Researcher: The target is a bacterial bifunctional deaminase-reductase C-terminal domain-containing protein from Actinomycetota.

Target sequence: MSRYLINMETDLDSLLETYISDIRPEVSGAPWVMLNMISSKNGLATLNGTSGALGGPADKALFRTLRGLADVILVAAETVRTENYSVPVISDRTSQIRASQNRSELPKIAVVTNSLNLNPESTLFSSRDYHPAILTSKTGLNVGAPSLFKNIEIFQIGESFVDLKEAIPALADTYGPVILVEGGPNLNQQLADLDLFDELCITISPRHSSDPQSKAVTTAESYQTGKISLDRELMVGDFAFQRFLRKRSC

Starting nanobody, numbered sequentially along the chain: EVQLVESGGGLVQPGGSLRLSCAASGRTISDFHMAWYRQAPGKGRELVAGISPDGSTSYADSVKGRFTISRDNAKNTLYLQMNSLRPEDTAVYYCVAYPYEPRTRRIIINDEESYWGQGTLVTVSS

Predicted structure:
């Protein structure tokens, strides 16, 4: 572990290339699961009702870069609705990397839902050339109307709730081994409780949130039971970019 | 490739029952997520019921408690038992097979890769 990369001031290009160069191994067929989050200075997940209000140029550029590194974007249905998800945008740099590696043009968004309470006419689900996946349970398939979604893939995994322990390998087998989780807080907490993550990318915004509807970000303390360590902290302006890694048993 | 042929449609009075059959040939229906759709005059196709290879079933709200989807893998046949029929159930009923990946339990809903029968007409009228 390099101690020189804690509280280190850097620029945008160096920030992005550092995250691109990080090694994300596929060990014994196990996928790499990374979570990306932004927090206010006072530890909250939203400002003015969205996480986007906390961000800045460097955070947004890193967001698109992490997306471009992923094979799958795993996200809860509530987050898809509140953040108004559309066809994913990735950085030009990672688009070139994907092409050089003969990978799909874009990562596959997989939406976790137990109800299929999603709008089939939304830009995400009605795009002609981009087709997300739905990850649901038997209960979700029983109460939903999957045929209203054109050209989708549905993973039915779990009875009353999505079984993430089985679902993550299924997504990786289908789309590739690098999974980026974009929240929300409840999905992040489930992954933390199940020890189903490898990397946690946290941006600390200099902004203070007084949003009364904001939930606490799932913090490193929530993940820590002696199982994660700070790998790196980089500073771009007043923003901190922390990378935590789960300790693996040898 | 799979071919699907529906039968069992006809005229029935309100409150009556019908059983639709969908005979498959070419491949076994146990390989597919099977479904029944219906299309009333002047309306789009709507899902009625579905059944996956693992036996998981689903139903539209409008038919829950009245219709039962089932299959007989030995006969390679899908069924729809329709009870307590209403005039609103009048439609052409279609059998459909969607590709299914059993390892990942993935259902592929894609018009280009699905197989459809020609349909059977159900008329509910006094």
């Amino acid at each position: 572990m390099s101690r020189y990369l804690i509280n280190m001031e850097t620029d945008l290009d160096s920030l992005l290339e550092t995250y691109i160069s990080d090694i994300r191994p596929e060990v014994s067929g196990a996928p790499w699961v990374m979570l990306n989050m932004i927090s206010s200075k006072n530890g909250l997940a939203t400002l003015n009702g969205t996480s986007g209000a906390l961000g800045g140029p460097a955070d947004k550029a890193l967001f698109r870069t992490l997306r471009g590194l992923a094979d799958v974007i795993l996200v809860a249905a509530e987050t898809v609705r509140t953040e108004n998800y559309s066809v994913p945008v990735i950085s030009d740099r990672t688009s070139q990397i994907r092409a050089s590696q003969n990978r799909s043009e874009l990562p596959k968004i997989a939406v976790v839902t137990n109800s299929l309470n999603l709008n089939p006419e939304s830009t995400l689900f009605s795009s002609r050339d981009y087709h997300p996946a739905i990850l649901t349970s038997k209960t979700g398939l029983n109460v939903g109307a999957p045929s209203l979604f054109k050209n989708i893939e549905i993973f039915q995994i779990g009875e009353s709730f999505v079984d993430l322990k089985e679902a993550i390998p299924a997504l990786a087998d289908t789309y590739g081994p690098v999974i980026l989780v974009e929240g929300g807080p409840n999905l992040n907490q489930q992954l933390a409780d199940l020890d189903l993550f490898d990397e946690l990318c946290i941006t600390i915004s200099p902004r203070h949130s007084s949003d009364p509807q904001s939930k606490a970000v799932t913090t490193a303390e929530s993940y820590q039971t002696g199982k994660i360590s700070l790998d790196r902290e980089l500073m771009v302006g007043d923003f901190a970019f922390q990378r935590f890694l789960r300790k693996r048993s040898c | 490739e799979v071919q699907l042929v529906e039968s069992g449609g006809g005229l029935v009075q309100p409150g009556g029952s019908l059983r639709l059959s969908c005979a498959a040939s070419g491949r076994t229906i146990s390989d597919f997520h099977m479904a029944w759709y219906r299309q009333a005059p002047g309306k789009g196709r709507e899902l009625v019921a579905g059944i996956s290879p693992d036996g998981s079933t689903s139903y539209a709200d409008s038919v829950k408690g009245r219709f039962t989807i089932s299959r007989d893998n030995a006969k390679n046949t899908l069924y729809l038992q329709m009870n307590s029929l209403r005039p609103e159930d009048t439609a052409v009923y279609y059998c459909v097979a969607y590709p299914y990946e059993p390892r990942t339990r993935r259902i592929i809903i894609n018009d280009e890769e699905s197989y459809w029968g020609q349909g059977t007409l159900v008329t509910v009228s006094s």

Modeller: Every structure and binding effect here, however plausible, is computed rather than measured.

Researcher: Does S52R, in the binder's CDR2, improve binding, or is it a liability?

Modeller: It's a large predicted liability. S52 only grazes target Q156, whereas arginine rests against target L141, and framework contacts around target P146 and S147 rearrange. The bulkier side chain may disturb how the binder sits. The starting sequence remains our template, the best design so far.

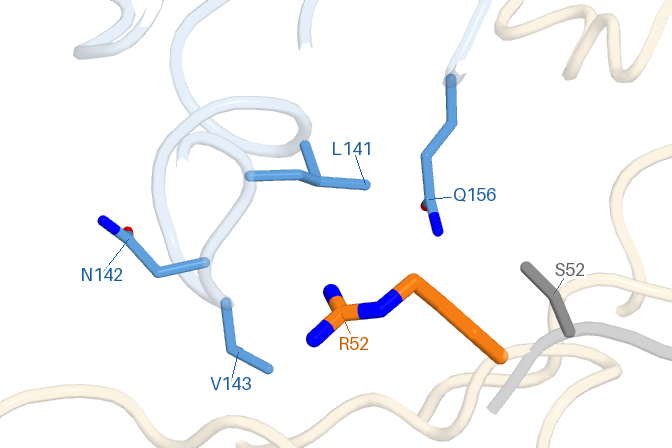
S52R with target L141, N142, V143 and Q156, showing the old side chain in gray, the new in orange and target residues in blue. Only one of the repeated predictions is pictured each time, with dashes for its possible hydrogen bonds; only those that persist from model to model count as bonds in the text.

Researcher: Are S52K and S58N in CDR2, with R105K in CDR3, likely to make the binder stickier?

Modeller: Yes, it's predicted to be stickier, and this becomes the template. K52 hydrogen-bonds to target Q156 and N58 to target N142, while binder T57 and Y59 gain backbone hydrogen bonds to target K138 and N142. K105 keeps the backbone pairing with target Q156 and adds a salt bridge to E166. No single replacement can take the credit.

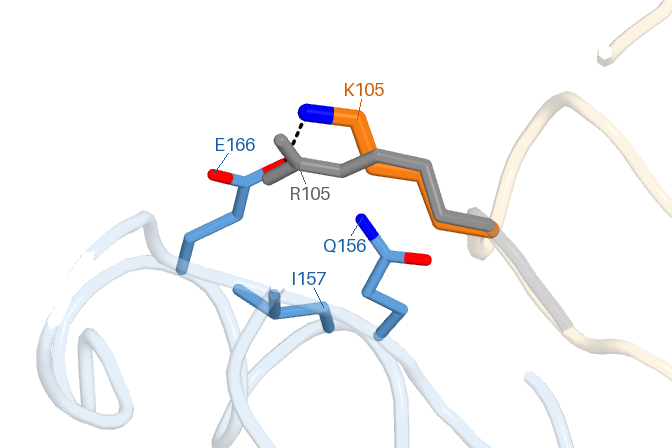
R105K with target Q156, I157 and E166.

Researcher: Can T104L in CDR3 be regarded as beneficial for engaging the target?

Modeller: No, it's predicted to be highly detrimental. Threonine nestles against target F155, A170 and D173, while leucine only brushes F155 and T174, and several CDR2 hydrogen bonds disappear. Leucine is probably too large for this spot.

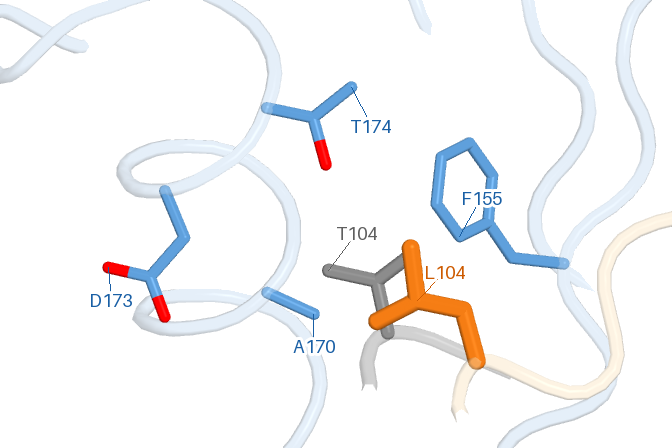
T104L with target F155, A170, D173 and T174.

Researcher: Would K105Q, R106M and N110H, all in CDR3, be a gain or a loss?

Modeller: A large computed loss. Q105 gives up the backbone pairing with target Q156 and the salt bridge to E166. M106 still lies against target E153, F155 and T174 but has no charge to pair with E153. H110 gains hydrogen bonds to target H131 and E153, apparently too little to compensate.

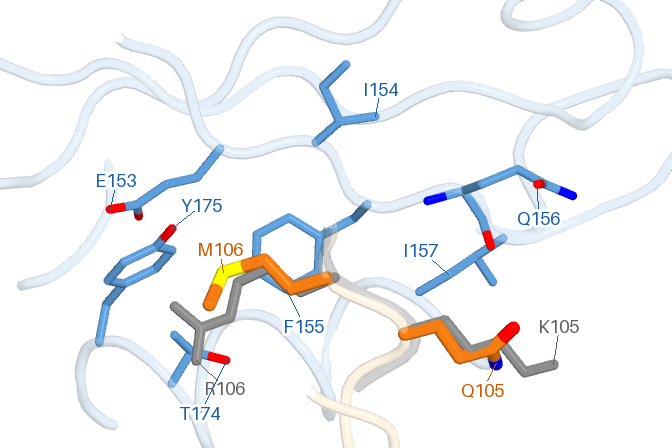
R106M and K105Q with target E153, F155, Q156, I157 and T174.

Researcher: Claim: the CDR3 variant I109Y and the template bind about equally. True or false?

Modeller: False; the variant is predicted to bind far worse. Tyrosine keeps isoleucine's contacts with target P146 and I154 and its backbone bond to I152, yet CDR2 loses hydrogen bonds to target K138 and N142. Accommodating the ring may pull that loop out of position.

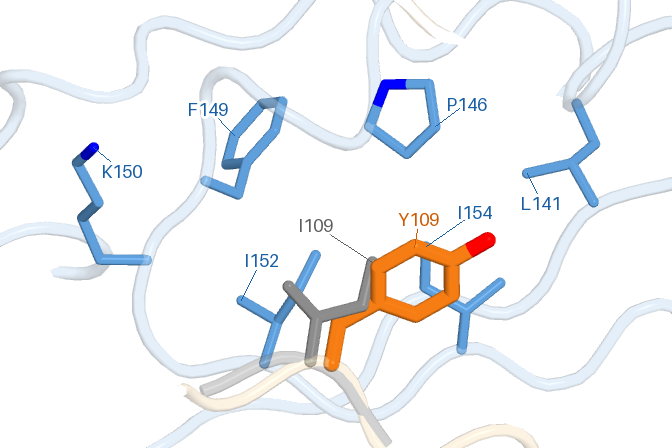
I109Y with target P146, F149, I152 and I154.

Researcher: How do T57Y in CDR2 and R103L and T104G in CDR3 alter recognition of the target?

Modeller: Predicted recognition worsens sharply, and no reliable binding arrangement emerges. In the template, T57 makes a backbone hydrogen bond to target K138, R103 pairs with target D173, and T104 sits against target F155 and A170. Removing that charge and packing plausibly hurts, but the effects can't be separated.

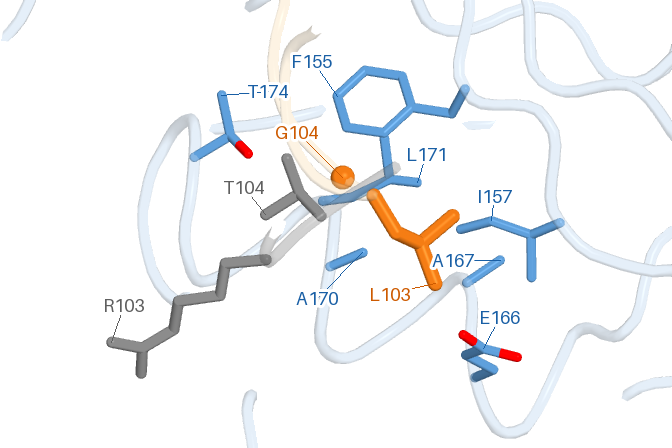
T104G and R103L, laid onto the template's pose, with target F155, E166, A170 and T174.

Researcher: Does R106D improve binding, or is it a liability?

Modeller: It's a severe predicted liability, and the variant can't be placed on the target with confidence. R106 forms a salt bridge with target E153 and lies along F155 and T174. Aspartate is shorter and negative, so it probably loses that packing and repels E153.

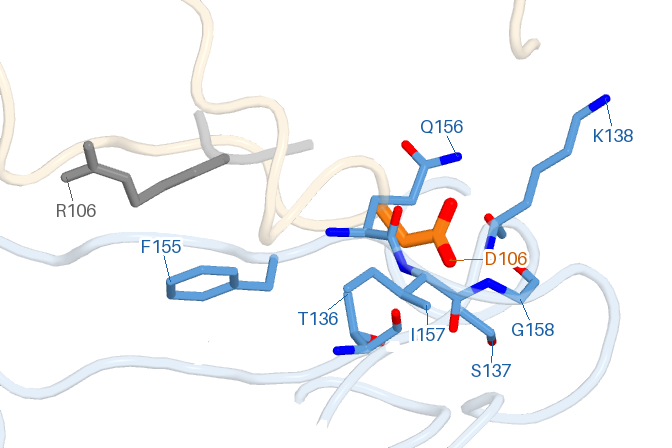
R106D, laid onto the template's pose, with target K138, F155, Q156 and I157.

Researcher: Is S56D in CDR2 likely to make the binder stickier?

Modeller: Yes, it's expected to be stickier. Serine has no lasting contact, whereas aspartate forms a salt bridge with target K138. Giving that lysine an opposite charge probably explains the gain. D56 joins the template.

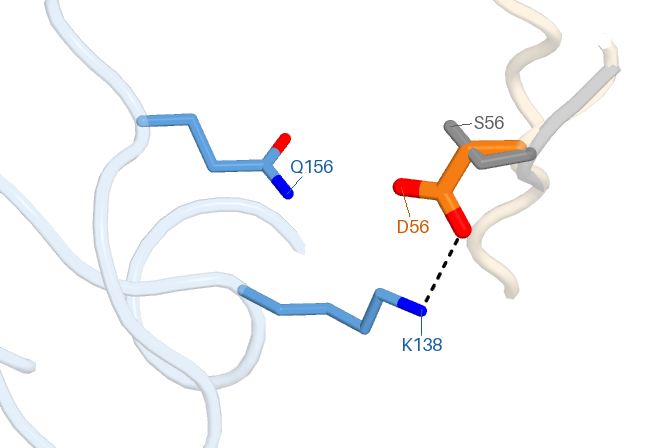
S56D with target K138 and Q156.

Researcher: Can D56W, with I107M and I109M in CDR3, be regarded as beneficial?

Modeller: No, the design is modelled as strongly detrimental. Tryptophan leans on target K138 and N142 but forfeits the salt bridge, and neighbouring CDR2 hydrogen bonds vanish. The methionines preserve the backbone bonds to target I154 and I152, though M109 loses contact with target P146. Disruption of CDR2 is a plausible cause, but it isn't isolated.

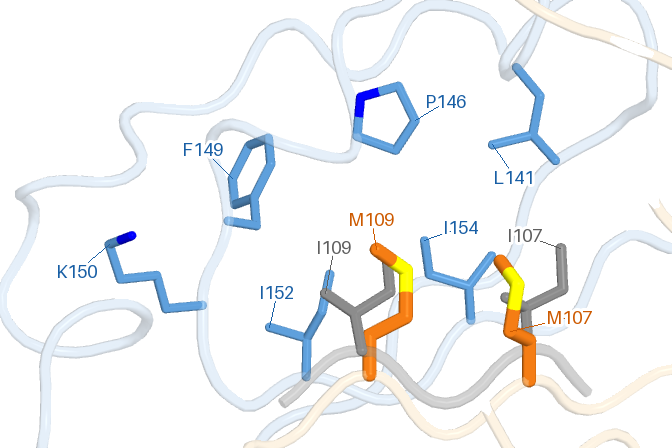
I109M and I107M with target L141, P146, I152 and I154.

Researcher: Would I108T in CDR3 be a gain or a loss?

Modeller: Neither one, by prediction. Both side chains merely skim target I152 and E153, so the added polarity probably matters little. The template keeps I108.

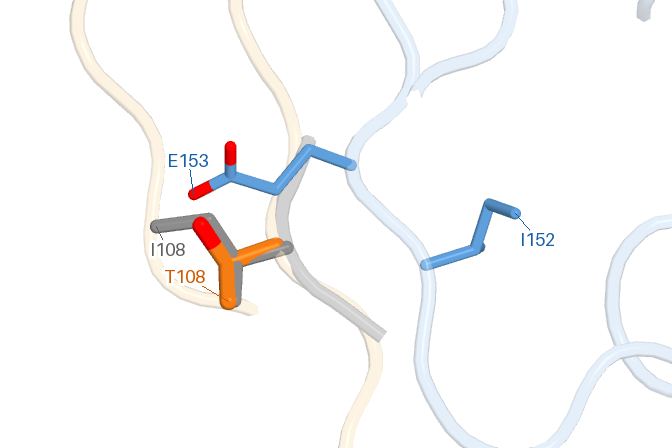
I108T with target I152 and E153.

Researcher: Claim: a design with F32Y in CDR1, plus T104V and K105G, binds about as well as the template. True or false?

Modeller: False; its computed binding is far worse. Neither residue at binder position 32 makes steady contact, and valine meets target F155 and A170 as threonine does. Glycine keeps the backbone bond to target Q156 but loses the packing on I157 and the salt bridge to E166. That is the most visible loss, although the other replacements may contribute.

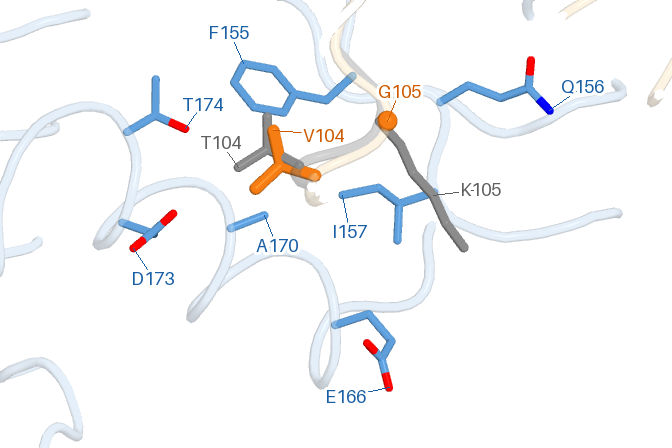
T104V and K105G with target F155, Q156, I157, E166 and A170.

Researcher: How do D56S, K105R and I107L alter recognition?

Modeller: Modelled recognition worsens greatly. S56 loses the salt bridge to target K138, while R105 retains the one to target E166. L107 keeps its backbone bond and adds packing against target P146 and I154. However, the binder shifts, and CDR2 loses hydrogen bonds to target Q156 and K138. Which replacement drives the shift is unclear.

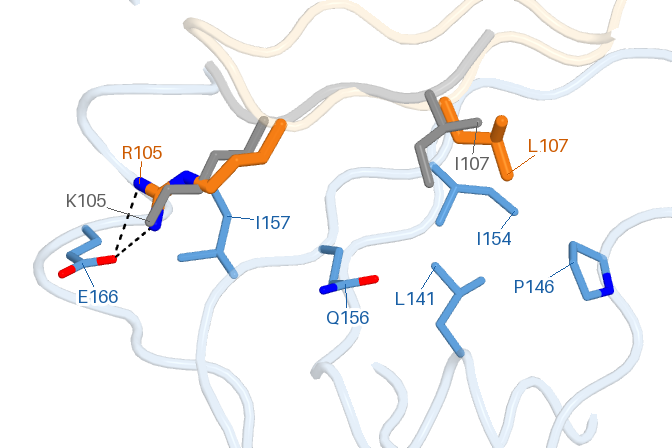
K105R and I107L with target P146, I154, Q156, I157 and E166.

Researcher: Does H33F in CDR1 improve binding, or is it a liability?

Modeller: It improves predicted binding and enters the template. Histidine has no stable contact, while phenylalanine lightly touches target L141, a suitably nonpolar neighbour. Binder N58 and R106 gain hydrogen bonds to target Q156 and T174, respectively, though some CDR3 packing is lost. The benefit may be partly indirect.

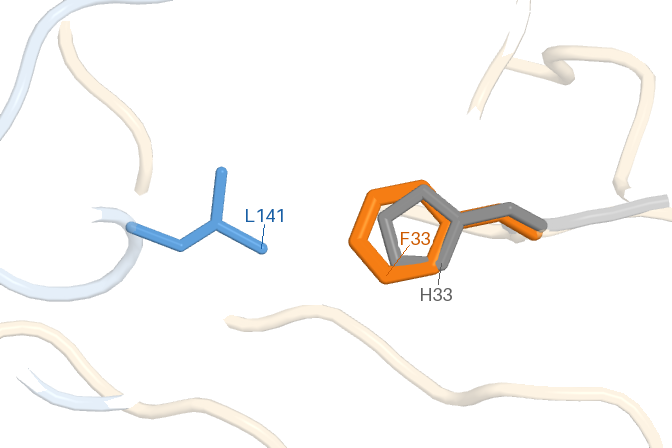
H33F with target L141.

Researcher: Is N110S in CDR3 likely to make the binder stickier?

Modeller: No, expected binding is about unchanged. Both residues sit at the fringe of target K150 and N151, and a new hydrogen bond from binder D111 to target N151 brings no clear advantage. The template keeps N110.

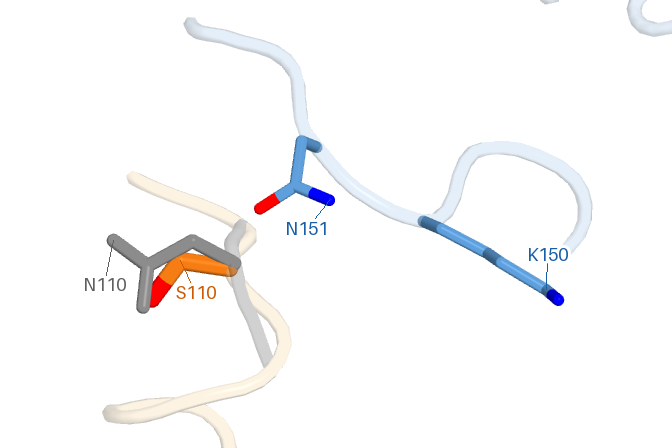
N110S with target K150 and N151.

Researcher: Can Y98H in CDR3 be regarded as beneficial for engaging the target?

Modeller: Yes, it's predicted to be beneficial and is carried forward. Tyrosine grazes target S147 and histidine makes no persistent contact, so local contacts don't explain the gain. Binder R45 gains a backbone hydrogen bond to target S147 and binder L47 meets target P146, though R106 loses its hydrogen bond to target T174. The smaller ring may let the framework settle closer.

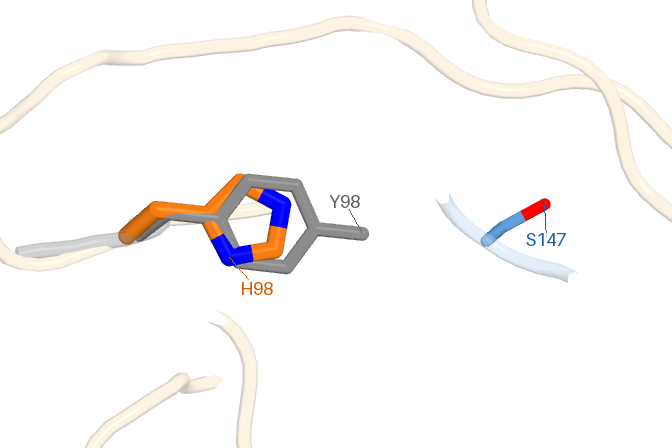
Y98H with target S147.

Researcher: Which design is best overall?

Modeller: The one carrying H33F, S52K, S56D, S58N, Y98H and R105K. It is predicted to bind far better than the start, with a confidently modelled interface.

Final sequence: EVQLVESGGGLVQPGGSLRLSCAASGRTISDFFMAWYRQAPGKGRELVAGIKPDGDTNYADSVKGRFTISRDNAKNTLYLQMNSLRPEDTAVYYCVAHPYEPRTKRIIINDEESYWGQGTLVTVSS

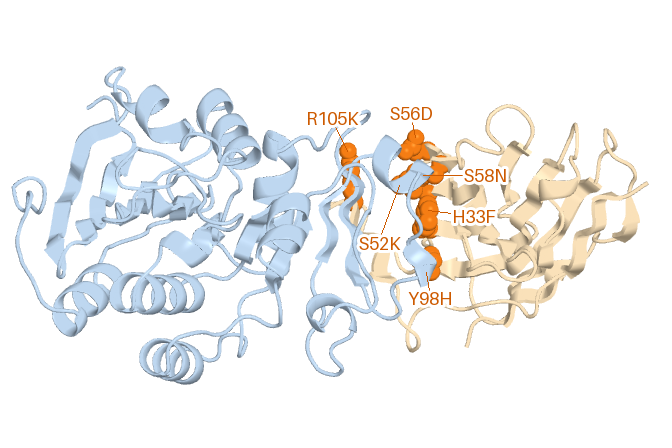
The whole final complex, with the target pale blue, the binder pale orange and side chains that differ from the start as orange spheres.

Researcher: What does this target want from a binder?

Modeller: The predictions favor a CDR3 whose backbone at 105, 107 and 109 pairs with the target strand at Q156, I154 and I152. Around it, they favor positive side chains at 103, 105 and 106, facing target D173, E166 and E153, with a compact threonine at 104 and isoleucines at 107 and 109.

In CDR2, they favor a negative charge at 56 for target K138, and hydrogen-bonding side chains, lysine at 52 and asparagine at 58, for target Q156 and N142. Framework Y37, R45 and L47 cover the target patch around P146 and S147. At the binder's margins, phenylalanine at 33 and histidine at 98 help, while 108 and 110 tolerate the small polar replacements tried.

They disfavor arginine at 52, leucine at 104, aspartate at 106 and tyrosine at 109, as well as combinations that sacrifice salt bridges or CDR2 hydrogen bonds, even when new contacts appear elsewhere.